Side-chain replacements in a minibinder for a bacterial protein

The target is a bacterial phospholipase/carboxylesterase/thioesterase domain-containing protein.

Target sequence: MYISIMISKEYKSNYLNFITSVPDNYSEDKKYKIMILMHGFGASMYDLVNLAPSINHNDFIYVFPNAPLEIELGFNQTGYAWFPIESQNYQESSKLLNKTIDEALSMFNSNQIYIGGFSQGGMMAVHAGLISEKEYEGVIALSAKIIDSNDLMLKKNKPENTKLFISHGRFDSVISINDSFYMKKKLEDLGFKISFNEYEMGHEINPQVLNDLSEWIAKN

Starting binder sequence: SELRRRMVAALRLFYAGSLERFEAEVARQTGPATPEQIAQHRESRRVFLAGRFGPSITDEVFR

A model of the two together, with the target as the first chain:
Amino acid sequence: MYISIMISKEYKSNYLNFITSVPDNYSEDKKYKIMILMHGFGASMYDLVNLAPSINHNDFIYVFPNAPLEIELGFNQTGYAWFPIESQNYQESSKLLNKTIDEALSMFNSNQIYIGGFSQGGMMAVHAGLISEKEYEGVIALSAKIIDSNDLMLKKNKPENTKLFISHGRFDSVISINDSFYMKKKLEDLGFKISFNEYEMGHEINPQVLNDLSEWIAKN
Amino acid sequence: SELRRRMVAALRLFYAGSLERFEAEVARQTGPATPEQIAQHRESRRVFLAGRFGPSITDEVFR
Repeated sequence: MYISIMISKEYKSNYLNFITSVPDNYSEDKKYKIMILMHGFGASMYDLVNLAPSINHNDFIYVFPNAPLEIELGFNQTGYAWFPIESQNYQESSKLLNKTIDEALSMFNSNQIYIGGFSQGGMMAVHAGLISEKEYEGVIALSAKIIDSNDLMLKKNKPENTKLFISHGRFDSVISINDSFYMKKKLEDLGFKISFNEYEMGHEINPQVLNDLSEWIAKN
Repeated sequence: SELRRRMVAALRLFYAGSLERFEAEVARQTGPATPEQIAQHRESRRVFLAGRFGPSITDEVFR
């Protein structure tokens, strides 16, 4: 039901392809916030699109970038990744992402921006988001960890202006919840206010995560 | 619950879109997708969704 209340469009770009989703009653007279949502390893820009109405279908425009590295999944299917798992070298993807975000933001007149993602996409949200010259109102890290804590010393986003939402599954066997505890600690040491949320689940997004994210956004 | 029902509905739309794109691509390359190709795609998407959203919700999506 909620899914039918947003309109999605695909864009090809010289940087990264992306999808936008707007409310089906979109009006230039209404102010909207923008949320960038990044998929995990082996997924694509389509992965999170249909979840957007469960987060907020009225007050947000969503941007779903497609990661630049192709991953063969078998059975004639391609997935995408932000960086190679082994090296975790995210800097080239971060440059492409920032240019893609600039392109998408030029389509809309809003400076209230959230950046988030799941797993590898959540790692991009933390690192590319906090280091970016763009000021994000919120950073959302779902089942993620820190790539390199030394890079976070380069943050441009100020703790008084940027809040974080962190979620993690207690049974996550892909990224240990201890990595989320470490991320929380490091970001608190840098002064950020954090909503930290743990769940009885694995490496996943369950319905309660989306509900709690929706409530957190509404309170900001 | 309502939250679960909304997520199942969202994931059914994700799968429907994924299948449509898969069928269009196969048709462009070699002609209409065979039942075996469709079944392989469905299984690949089921495994993907189970790893992203958990097995219980995924079972309901494909029920």

All structures and binding outcomes here come from a model, and none has been measured.

1. Problem: What happens with threonine in place of Phe14 in the binder's first helix and valine in place of Ser44 in its second? Solution: Predicted binding is greatly improved, and this variant becomes the current lead. Phe14 lies against target Tyr46 and Asp47, whereas Thr14 hydrogen-bonds to target Asn50. Val44 trades serine's hydrogen bond to target Gln77 for packing against that residue and the nonpolar Leu73 and Phe75. Either replacement, or both, could account for the gain.

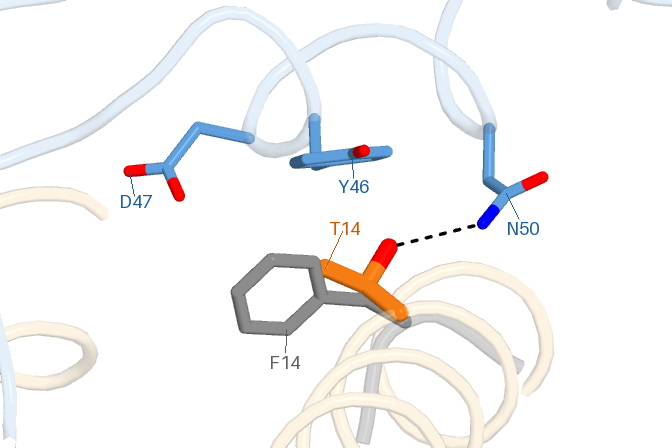
Threonine (orange) in place of Phe14 (gray), with target Tyr46, Asp47 and Asn50 (blue). The close-ups each come from a single predicted structure, whose polar contacts are dashed; some don't hold up in repeat predictions, and the text doesn't count them.

2. Problem: How does the binder fare with glutamate in place of Leu3, early in the first helix? Solution: Predicted affinity decreases, so leucine stays. Leu3 rests against target Asn211, while Glu3 only grazes target Pro207. A charge may be poorly accommodated beside that nonpolar ring.

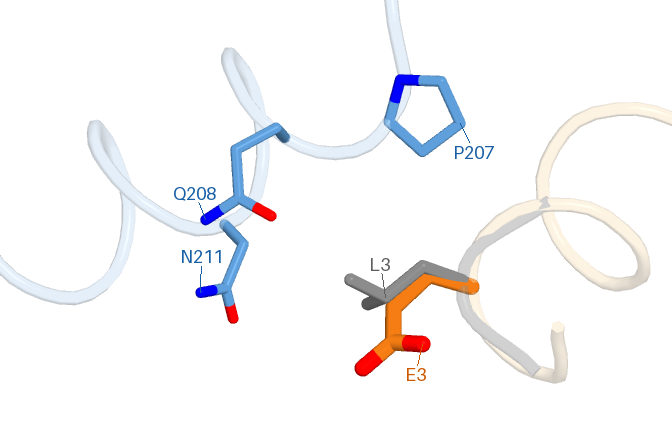
Glutamate in place of Leu3, with target Pro207, Gln208 and Asn211.

3. Problem: What does aspartate in place of Arg52 do in the second helix? Solution: The variant is a far poorer predicted binder and is set aside. Arg52 contacts target Ala43 and Phe118, forms a salt bridge with target Asp47, and shares a backbone hydrogen bond with target Ile205. With aspartate, the binder cannot be placed reliably. Repulsion from Asp47 is a plausible cause, as is losing arginine's long hydrocarbon stem.

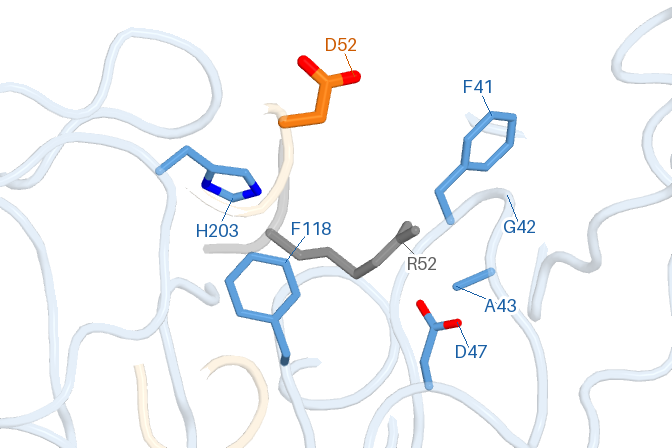
Aspartate in place of Arg52, overlaid on the earlier pose, with target Ala43, Asp47 and Phe118.

4. Problem: What follows from valine in place of Phe48, also in the second helix? Solution: Predicted affinity increases, and Val48 joins the current lead. The phenylalanine ring meets target Gly42 and Leu73, whereas valine sits against target Ala43. Binder Met7 also gains contact with target Leu210, suggesting that the smaller side chain lets the helices settle more comfortably.

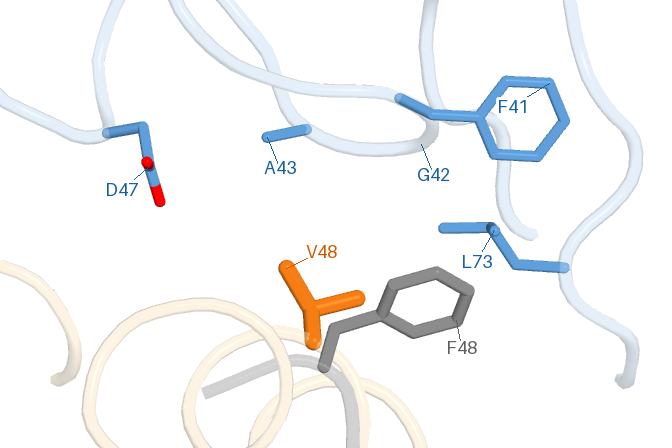
Valine in place of Phe48, with target Gly42, Ala43 and Leu73.

5. Problem: What is the effect of alanine in place of Leu3? Solution: Predicted binding is essentially unchanged, and the current lead stands. Ala3 only brushes target Pro207 and Asn211, and binder Met7 and Ala9 lose contact with target Leu210 and Tyr2, respectively. Leucine's packing against Asn211 seems dispensable, so glutamate's penalty probably reflects its charge.

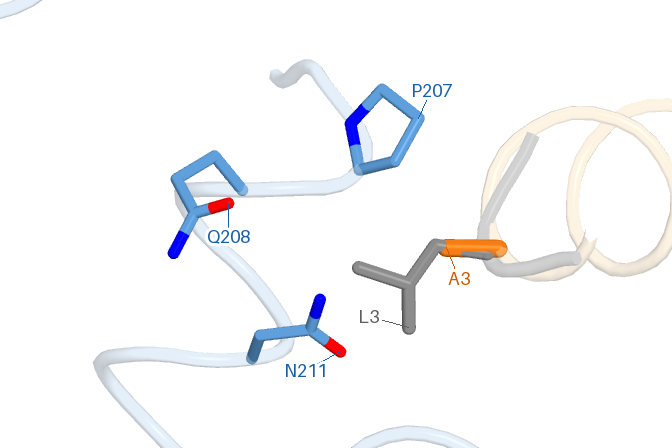
Alanine in place of Leu3, with target Pro207, Gln208 and Asn211.

6. Problem: How does tryptophan in place of Arg6, in the first helix, compare? Solution: The predicted effect is strongly negative, so arginine remains. Arg6 lies against target Tyr2, but tryptophan meets target Ser54 instead. Binder Ala9 also loses Tyr2 and binder Met7 loses target Ile205, although binder Leu3 gains target Pro207. The bulky ring may be displacing the helix.

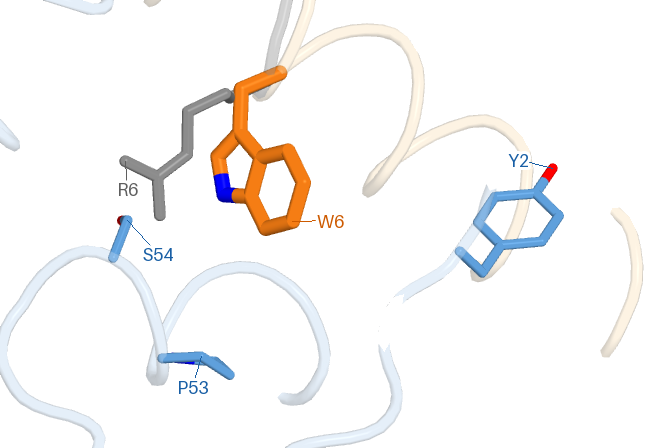
Tryptophan in place of Arg6, with target Tyr2, Pro53 and Ser54.

7. Problem: Further along that helix, what comes of phenylalanine in place of Arg21? Solution: Predicted binding is sharply reduced, and the replacement is dropped. Arg21 leans on target Tyr46, while phenylalanine finds no lasting partner. Binder Met7 and Arg52 also lose packing against target Ile205 and Asp47, respectively. Arginine's reach and positive charge may suit the tyrosine ring.

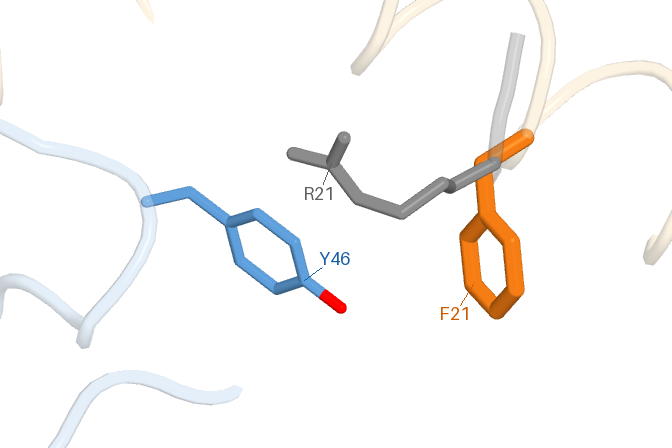
Phenylalanine in place of Arg21, with target Tyr46.

8. Problem: What happens with alanine in place of Val44? Solution: Predicted affinity decreases steeply, so valine is kept. Val44 touches target Leu73 and Gln77, but alanine reaches only Gln77, and binder Val48 loses target Ala43. Valine's branched side chain appears to supply nonpolar packing that a lone methyl group cannot.

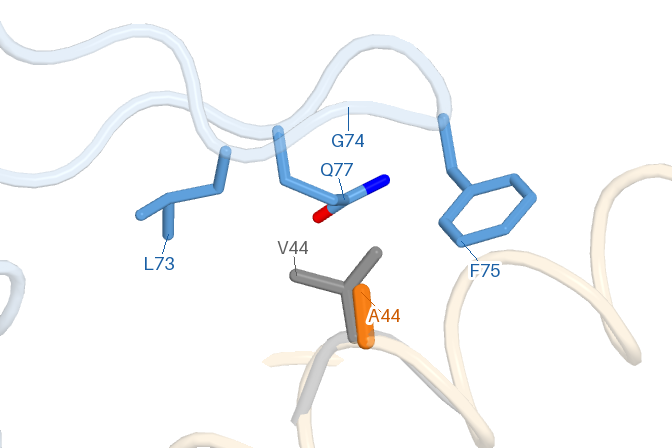
Alanine in place of Val44, with target Leu73, Phe75 and Gln77.

9. Problem: What does asparagine in place of Phe53 do in the second helix? Solution: It gives a much poorer predicted binder and is not adopted. Phe53 nestles against target Leu51 and Ile205, whereas the variant has no dependable modelled arrangement. A small polar amide is probably ill suited to covering these hydrophobic residues.

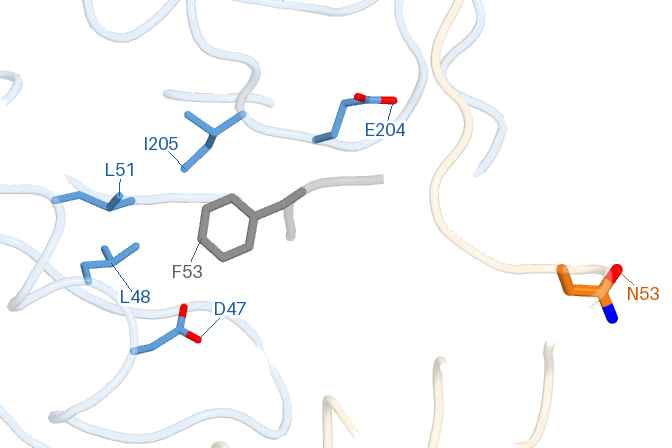
Asparagine in place of Phe53, overlaid on the earlier pose, with target Leu48, Leu51 and Ile205.

10. Problem: What results from tryptophan in place of Arg5, in the first helix, together with tyrosine in place of Val44? Solution: Predicted binding is greatly reduced, and neither is retained. Position 5 has no consistent target contact before or after. Tyr44 still meets target Leu73 and Gln77, and binder His41 gains a hydrogen bond to Gln77, but binder Val48 loses target Ala43. Tyrosine may be too large here, though its effect cannot be separated from tryptophan's.

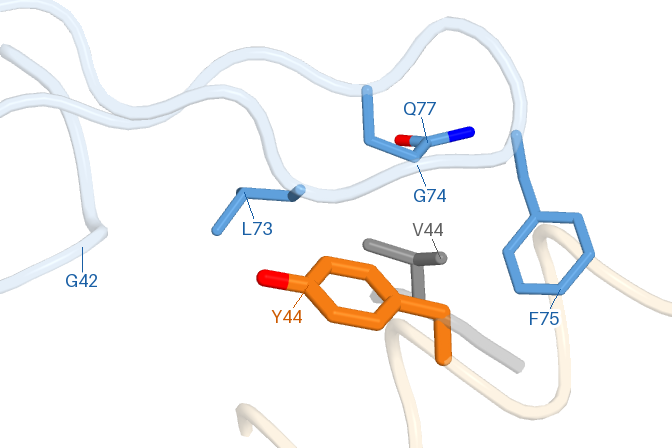
Tyrosine in place of Val44, with target Leu73, Phe75 and Gln77.

11. Problem: How does the binder respond to valine in place of Leu11 in the first helix? Solution: The predicted effect is roughly neutral, and Leu11 stays. The shorter side chain gives up target Leu51, while binder Phe53 and Ile57 lose target Ile205 and Pro207, respectively. The contacts do not explain why these losses cost so little.

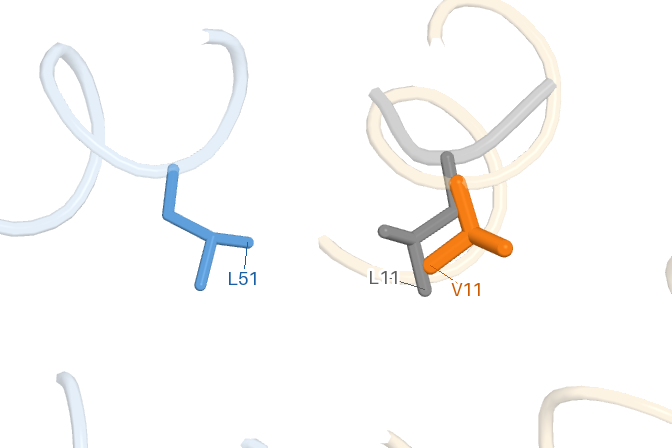
Valine in place of Leu11, with target Leu51.

12. Problem: What about lysine in place of Phe53? Solution: Predicted affinity decreases drastically, and phenylalanine remains. As with asparagine, the model finds no convincing placement for the binder. Lysine has a long hydrocarbon stem, but its charged tip and flexibility likely make it a poor substitute for a ring against target Leu51 and Ile205.

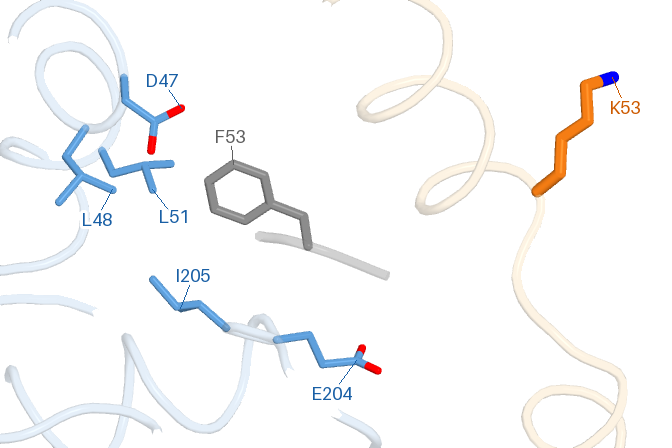
Lysine in place of Phe53, overlaid on the earlier pose, with target Leu51, Glu204 and Ile205.

13. Problem: What is the effect of isoleucine in place of Arg52? Solution: The variant is a better predicted binder and becomes the current lead. Ile52 loses the salt bridge but keeps the packing against target Asp47 and Phe118 and the backbone hydrogen bond with target Ile205. Among other shifts, binder Arg4 reaches target Pro207 and binder His41 hydrogen-bonds to target Gln77. Taken with the aspartate result, this suggests that nonpolar bulk matters more here than positive charge.

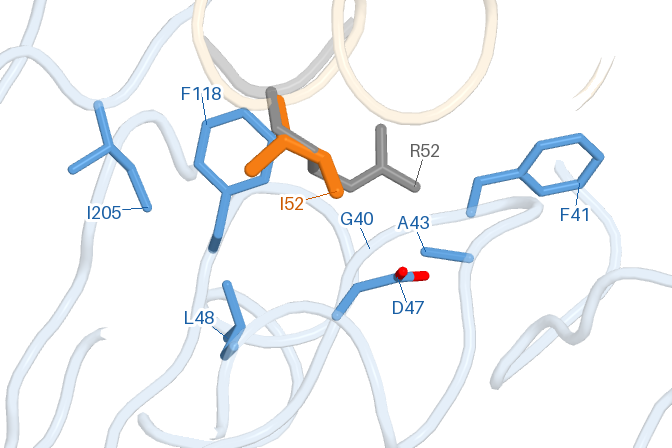
Isoleucine in place of Arg52, with target Asp47, Phe118 and Ile205.

14. Problem: How does phenylalanine in place of Leu49, in the second helix, compare? Solution: Predicted binding is about the same, leaving the current lead as it is. Both side chains merely skim target Asp47, and contacts elsewhere are traded, with binder Phe53 exchanging target Ile205 for Leu48. Position 49 seems too peripheral for the ring to matter.

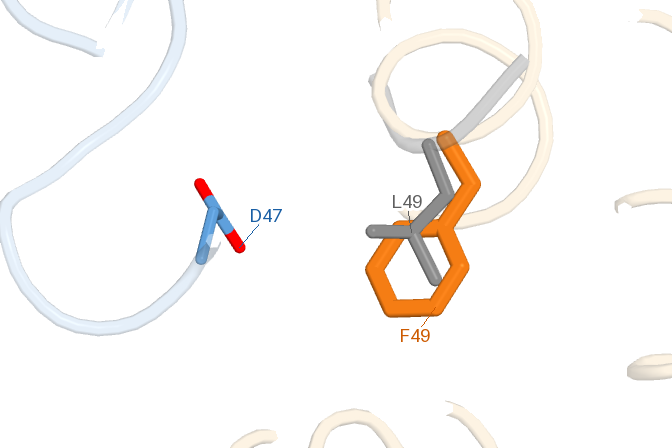
Phenylalanine in place of Leu49, with target Asp47.

15. Problem: What comes of a step combining tyrosine in place of Ala10, in the first helix, with valine in place of Ile52? Solution: The predicted effect is negative, and neither is carried forward. Tyr10 keeps alanine's contact with target Asn50, adds a backbone hydrogen bond there and reaches target Pro53. Val52 retains target Phe118 and the backbone bond to target Ile205 but loses target Asp47, while binder Met7 loses Ile205. Crowding by tyrosine, thinner packing by valine, or both could be responsible.

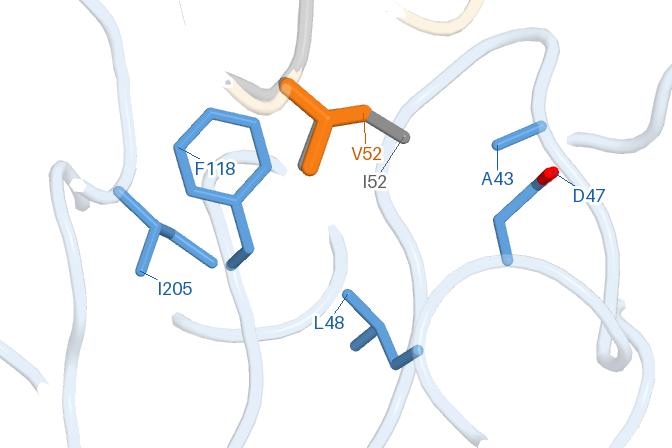
Valine in place of Ile52, with target Asp47, Phe118 and Ile205.

The best design of the series carries Thr14, Val44, Val48 and Ile52. It is a far better predicted binder than the start, and its interface is modelled with confidence.

Final binder sequence: SELRRRMVAALRLTYAGSLERFEAEVARQTGPATPEQIAQHREVRRVVLAGIFGPSITDEVFR

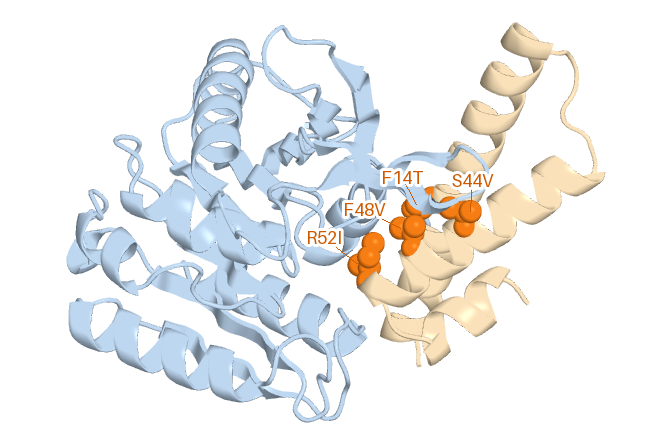
The final complex, with the target pale blue, the binder pale orange and side chains that differ from the start as orange spheres.

For this target, the predictions favor a second helix with well-fitted hydrophobic side chains: Val44 against target Leu73 and Gln77, compact Val48 against target Ala43, Ile52 against target Asp47 and Phe118, and Phe53 over target Leu51 and Ile205. Position 52 also pairs its backbone with that of Ile205. On the first helix, they favor keeping Arg6, and Arg21 beside target Tyr46. Thr14 offers a hydrogen bond to target Asn50, though it is never tested alone.

Binder positions 3, 11 and 49 tolerate the nonpolar alternatives tried. The predictions argue against negative charge at 3 or 52, polar or charged residues at 53, shrinking 44 to alanine, and bulky aromatic rings at 6, 21 and 48.